# Fitting a minibinder to a hemerythrin family protein

The starting design is a 92-residue helical minibinder that lays its third helix along the target, with its first helix as a supporting edge. The target is a hemerythrin family protein from Chitinivibrio alkaliphilus.

Target: MINTLHFSICNKQDHTFQKSLIDAIENYTKIHFQTEEHLLEKSNYPELASHRKLHDELAIRREHINKEFIDHDDYVTLLQFLKEWWTNHINKDDMEYVSHVMEYIHN

Starting design: SGEIVAKQDAAQARFEGLANEAENIVNTQPVPHPEEVRALLTKVRSNLDEIRYKKKNMDVSNEKSVELYMLRAMQAFDKIVEYLIEISLKQN

In silico complex, binder last:
């Protein structure tokens, strides 16, 4: 009982994990975009410009959410946005180029 | 071209650093099924090690294999990020 209440209070006051995760995701997102755009450029992927636009659109949406988030400390909303965007990007947008890049690599 | 190569080299070095950060999260936080993240980290590091080995040995004949290793490392780390977001949301 006491340990459960202490844990609950610490979780509400300690957003350290969520903040650390969000920072790591933002840092990795930059690396993901750079790596991906390099591969698409080297392979002459025809839709590179469209794919870059998806990356630019994330930056715009992040800035908008960050403005609304600043006053509310709402890490859950930010993480939910990142989950939805990241899952869609990885499982849909990024799958569109895989066969092209693999043909480039194997030729 | 020179700018793009410099960006890739910087991204590779940061990618290695982020793999270390992800491992630290798994080792210090109550992550359910940390073995899944560690298996993906092993795949990330294994591919980065192949790139590092080719650079040290000046093996330019396999430039496209470097691209393959980077793609595989990225795809494995993408799954780590997706998983960590999911567990972060389930802990609320």
């Amino acid at each position: 009982m006491i340990n459960t209440l202490h844990f609950s209070i610490c979780n509400k006051q300690d957003h350290t994990f969520q903040k650390s995760l969000i920072d790591a995701i933002e840092n990795y997102t930059k690396i993901h975009f750079q790596t991906e755009e390099h591969l698409l450029e080297k392979s002459n992927y025809p839709e590179l410009a469209s794919h870059r636009k998806l990356h630019d659109e994330l930056a715009i949406r992040r800035e908008h959410i960050n403005k609304e988030f600043i006053d509310h400390d709402d890490y859950v909303t930010l993480l939910q946005f990142l989950k939805e965007w990241w899952t869609n990007h990885i499982n849909k947008d990024d799958m569109e180029y895989v066969s092209h890049v693999m043909e480039y690599i194997h030729n | 071209s020179g700018e793009i190569v410099a960006k890739q080299d910087a991204a590779q070095a940061r990618f290695e650093g982020l793999a270390n950060e992800a491992e630290n999260i798994v080792n210090t936080q109550p992550v359910p099924h940390p073995e899944e993240v560690r298996a993906l980290l092993t795949k990330v590091r294994s591919n980065l090690d192949e790139i590092r080995y080719k650079k040290k040995n000046m093996d330019v004949s396999n430039e496209k294999s470097v691209e393959l290793y980077m793609l595989r490392a990225m795809q494995a780390f993408d799954k780590i990020v997706e998983y960590l977001i999911e567990i972060s949301l389930k802990q609320n």

Every structure and binding verdict here comes from computation, not measurement. Each candidate is built on and compared with the working design, the best so far. Replacements are always in the binder.

## Polar contacts along the helices

What does I4N/E21F/D78Q do? Binder I4 and E21 graze the target, while D78 hydrogen-bonds to target Y28 and H32, near the like-charged D94.

Prediction: Predicted affinity falls. Q78 still rests against target W86 and I90 but loses both hydrogen bonds. That may outweigh any relief of charge repulsion, although the other replacements could contribute.

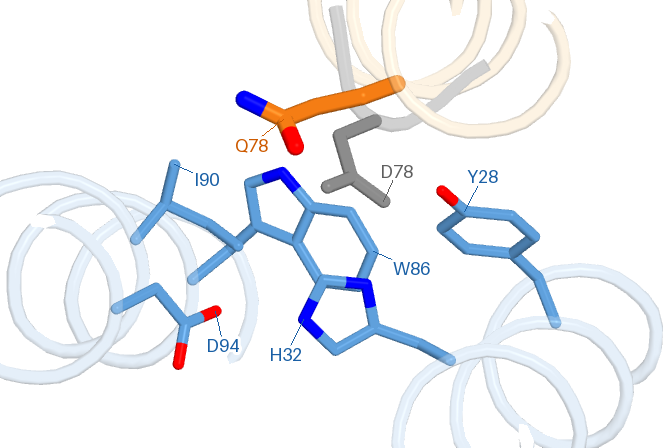
D78Q near target Y28, H32 and D94, with the old side chain gray, the new orange and target residues blue. These views use one predicted model apiece and draw its polar contacts as dashes; a bond that most other predictions lack is treated as absent in the text.

How does E67V/N92S fare, given that E67 hydrogen-bonds to target H38 and touches L39 and I105, while N92 meets target V76?

Prediction: The pair is predicted to be tolerated, and the working design stays. V67 trades the bond for contact with target K42 and Y104, perhaps an even exchange. S92 still meets V76.

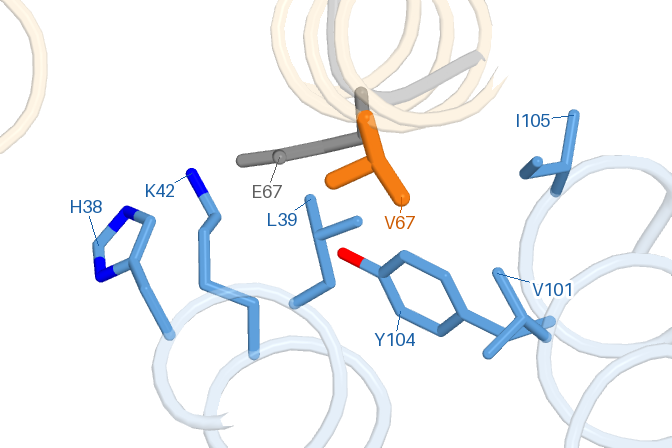
E67V among target H38, L39, K42 and Y104.

Binder Q8 hydrogen-bonds to target H38, and K64 to the backbone of target Y104 and N107. What follows from Q8T/K64L?

Prediction: The predicted effect is negative. T8 has no lasting contact, and L64 lies against target Y104 and I105 without bonding. The missing hydrogen bonds are a likely cause.

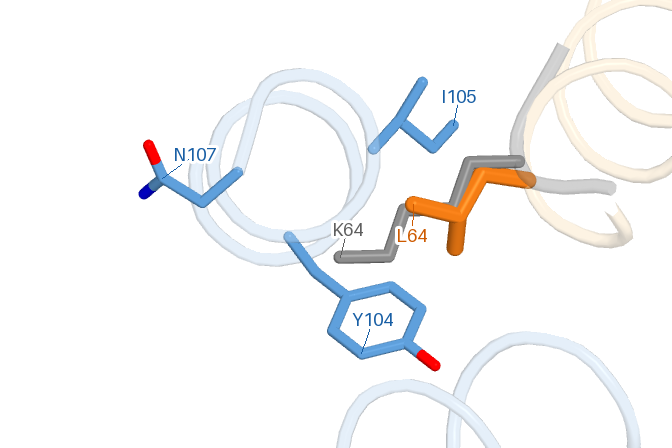
K64L beside target Y104, I105 and N107.

What about I4R/K64I/E67W, which alters both that backbone-binding lysine and binder positions facing target H38?

Prediction: Predicted affinity falls sharply. The binder cannot be placed reliably, so its contacts are unknown. Lost hydrogen bonds and tryptophan's bulk are only possible explanations.

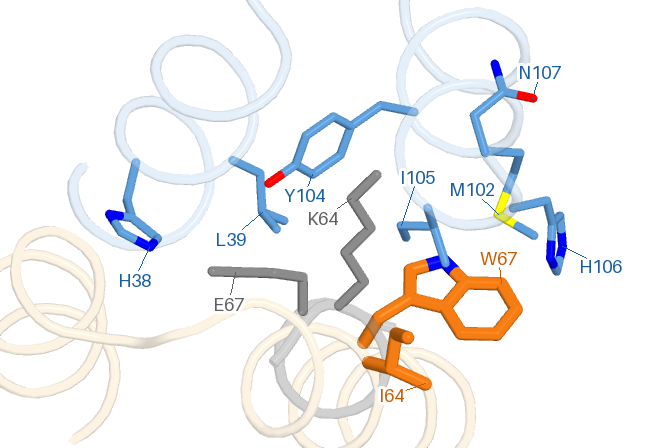
E67W and K64I laid onto the earlier design's pose, near target H38, L39, Y104 and I105.

Does Q8T/E86Q matter, when Q8 bonds to target H38 and E86 leans on target K83?

Prediction: Predicted affinity holds steady. Both positions lose their contacts, while binder R14 and E67 gain bonds to target Q34 and Y104. Q8 appears dispensable, which casts suspicion on K64L in Q8T/K64L.

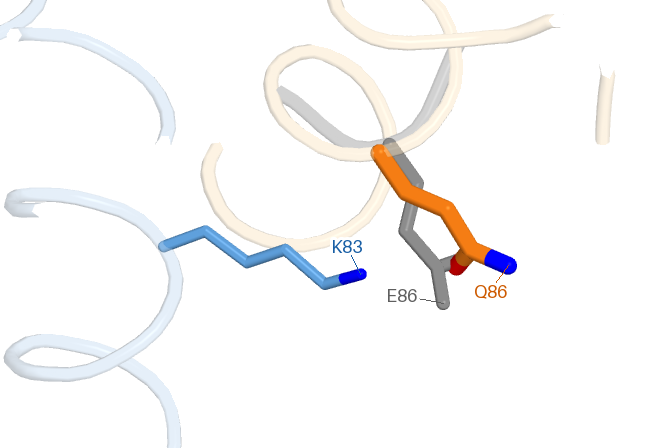
E86Q next to target K83.

Binder E67 bonds to target H38, and D78 to target Y28 and H32. What happens with E67R/D78H?

Prediction: This candidate is predicted to be severely damaging. Those bonds vanish, although H78 forms one with target W86. R67 lies against target K42, so repulsion between positive charges may compound the loss.

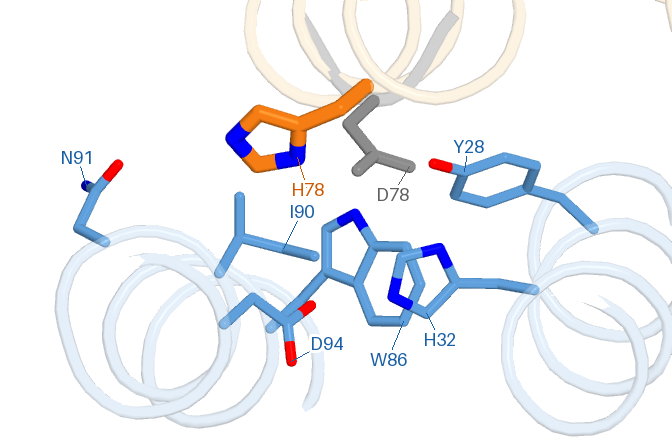
D78H among target Y28, H32, W86 and I90.

## Packing against the target's helices

How does S46D/E67L/F77L compare? S46 lies outside the interface, E67 bonds to target H38, and F77 touches target Y28.

Prediction: The predicted effect is neutral. L67 contacts target L39, K42, Y104 and I105, as valine does. L77 still reaches Y28, suggesting that a ring is optional there.

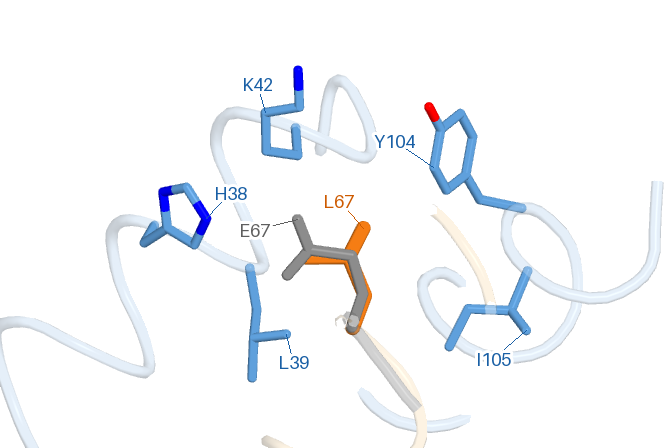
E67L beside target L39, K42, Y104 and I105.

What does R14E/N24E do, with R14 resting on target I31 and binder N24 making no stable contact?

Prediction: Little changes in predicted affinity. E14 also touches I31, so this contact probably depends more on the side chain's carbons than on its charge.

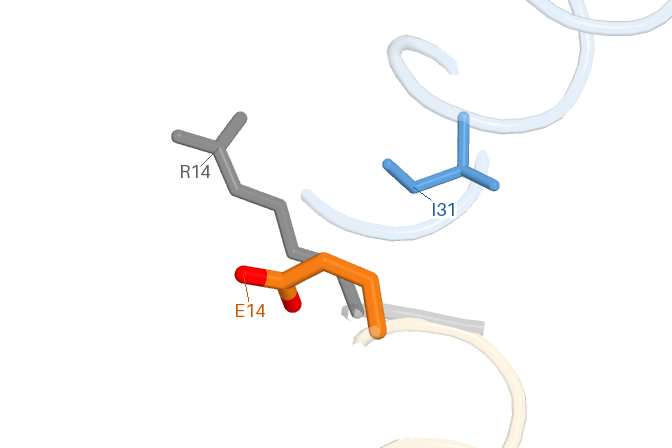
R14E next to target I31.

Binder E21 skims target A24, E67 bonds to target H38, and L84 meets target L21. Where does E21F/E67F/L84T lead?

Prediction: The combination is predicted to be damaging. F21 touches A24, T84 retains L21, and F67 has the same partners as leucine at that position. The contacts leave the decline unexplained.

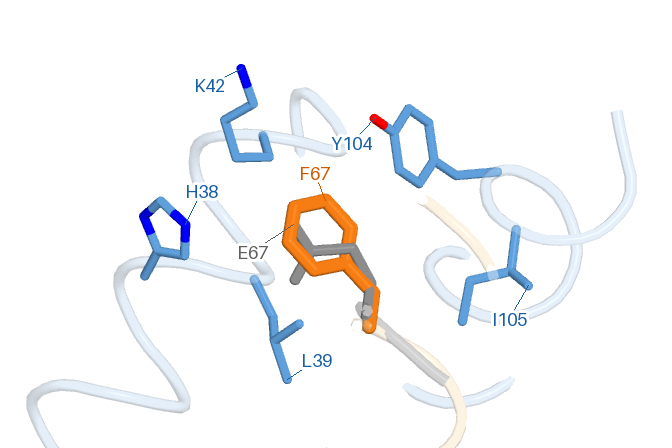
E67F among target H38, L39, K42 and Y104.

What results from M70F/E86Q, at positions touching target T35 and K83 respectively?

Prediction: Predicted affinity stays about level. F70 only brushes T35, and Q86 lets go of K83. New contacts elsewhere, including binder S88 with target F17, may compensate.

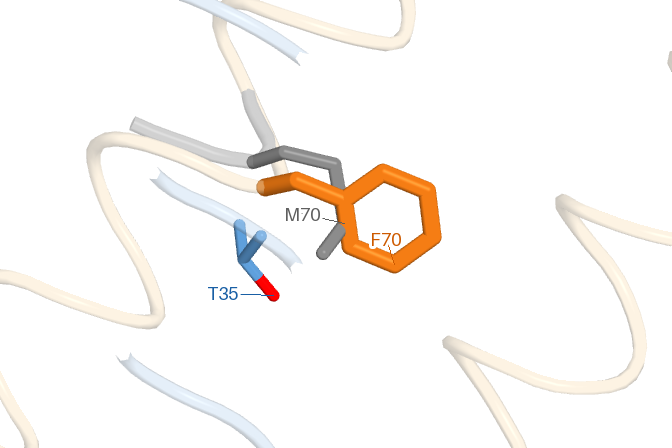
M70F beside target T35.

## The ends of the binder's third helix

How does K64R/L89P fare? K64 bonds to the target's terminal backbone, and L89 sits against target L79, Q80 and K83.

Prediction: It is predicted to be tolerated. R64 keeps the bonds to target Y104 and N107, supporting a role for a hydrogen-bond donor. P89 meets target Q18 instead, and proline may disturb little so near the helix end.

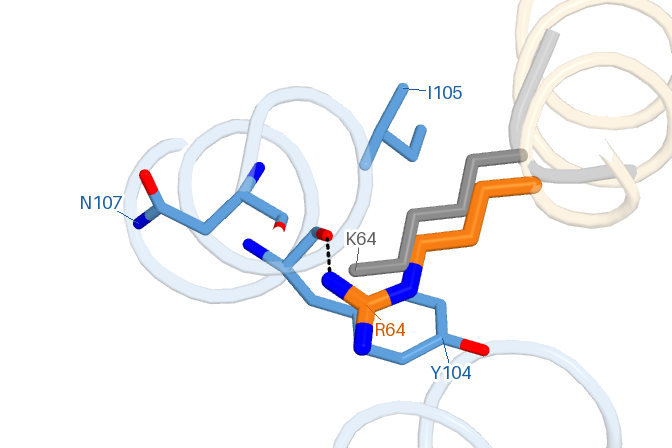
K64R near target Y104, I105 and N107.

## Target Y28 and the surrounding face

Binder F15 touches target Y28 and I31, F77 also meets Y28, and N92 meets target V76. What does F15L/F77M/N92Q do?

Prediction: The predicted effect is negligible, leaving the starting sequence as the working design. L15 loses I31, but the other named contacts persist. Nonaromatic hydrophobic side chains seem adequate beside Y28.

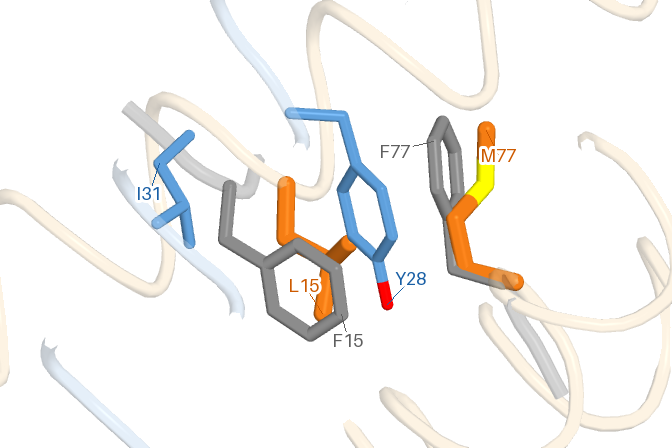
F15L and F77M near target Y28 and I31.

What about F15L/M74K? Besides shrinking F15, it replaces a methionine lying against target H32, T35 and E36.

Prediction: Predicted affinity rises, and this becomes the working design. K74 keeps those neighbours and adds salt bridges to target E36 and D94, plus a hydrogen bond to Y97. L15 retains Y28. A positive charge plausibly suits this acidic site, though neither replacement is tested alone.

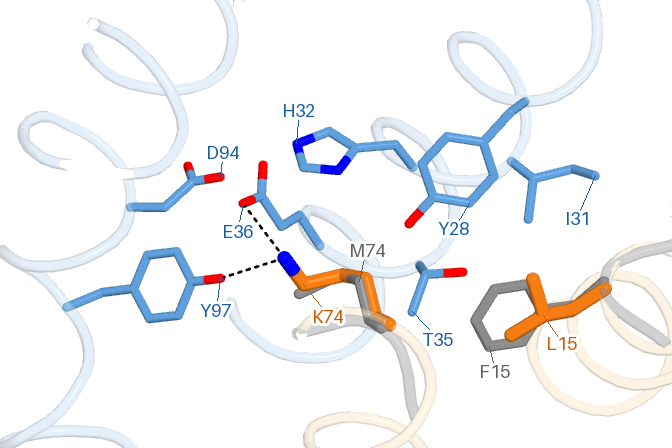
M74K and F15L among target Y28, E36, D94 and Y97.

Binder R14 touches target I31, K74 bridges target E36 and D94, and Q91 grazes target F17. What follows from R14E/K74M/Q91L?

Prediction: The set is predicted to be advantageous and is carried forward, despite losing lysine's salt bridges. E14 touches target A24 and bonds to N27, L91 settles against F17, and binder K7 gains a bond to target Q34. Nonpolar cover for F17 and a shifted first helix may outweigh the loss, but no single replacement can take the credit.

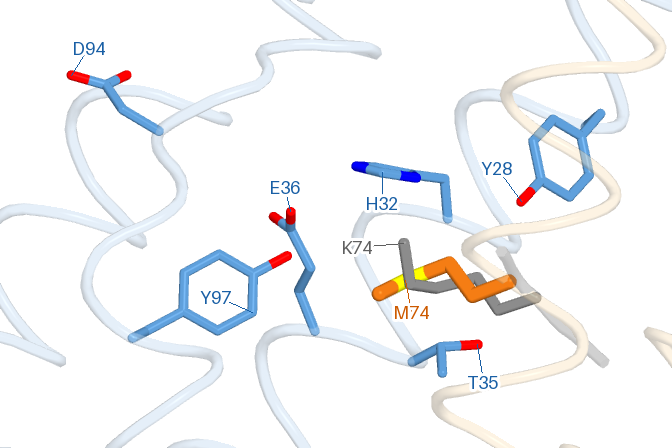
K74M beside target H32, E36, D94 and Y97.

## The flank and middle of the interface

How does T42D/E67L/R72K compare? Binder T42 has no stable contact, E67 now bonds to target Y104, and R72 touches target M102.

Prediction: Predicted affinity hardly moves, so the working design stands. L67 gives up the bond but adds target I105, while K72 only skims M102. Packing again seems to substitute for polarity at position 67.

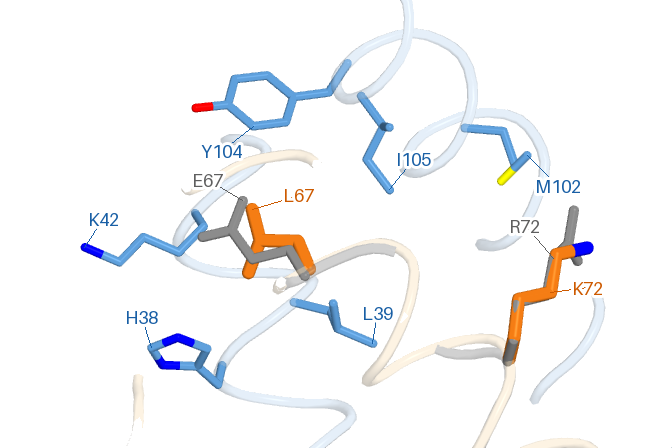
E67L and R72K near target L39, M102, Y104 and I105.

What does A11Y/M74Q/E82S do? A11 brushes target Y28 and I31, M74 meets target H32, T35 and E36, and E82 bonds to target N91.

Prediction: The predicted effect is negative. Y11 bonds to the backbone of target A24 and Q74 to target Y97, but Q74 loses E36 and S82 disengages. Those losses may exceed the gains.

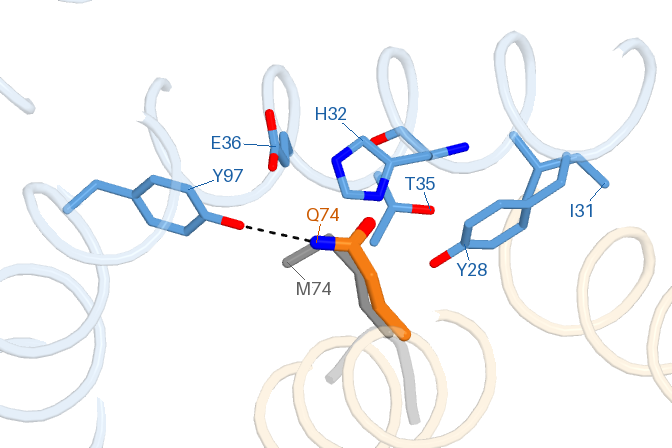
M74Q among target H32, T35, E36 and Y97.

## The whole interface

The best design carries R14E/F15L/Q91L, with methionine restored at position 74. Its predicted binding is far better than the start's, and its interface is modelled with confidence.

Final design: SGEIVAKQDAAQAELEGLANEAENIVNTQPVPHPEEVRALLTKVRSNLDEIRYKKKNMDVSNEKSVELYMLRAMQAFDKIVEYLIEISLKLN

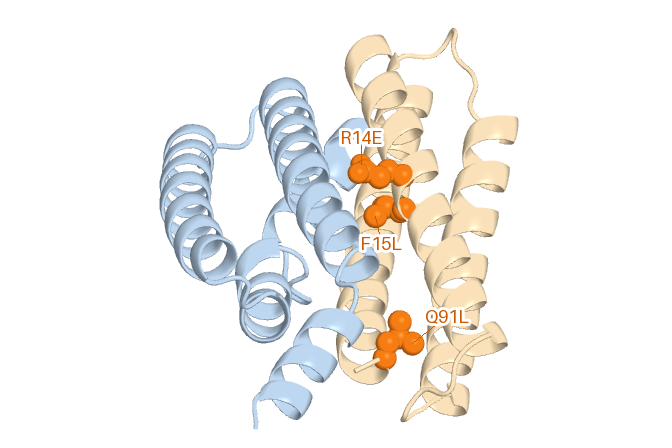
The final complex, with the target pale blue, the binder pale orange and side chains that differ from the start as orange spheres.

The predictions favor aspartate at binder position 78, bonding to target Y28 and H32, and lysine or arginine at 64 for the target's terminal backbone. Hydrophobic binder residues L68, L71, V81 and I85 line the interface, and E82 bonds to target N91. Methionine or lysine suits position 74. Glutamate at 14 and leucines at 15 and 91 are favored in combination, with binder L91 covering target F17.

Binder position 67 accepts glutamate, valine or leucine, and 77 accepts several hydrophobic side chains. The predictions argue against glutamine or histidine at 78, aliphatic residues at 64, aromatics or arginine at 67, and the A11Y/M74Q/E82S combination. Each warning rests on candidates with several replacements, so individual blame remains an inference.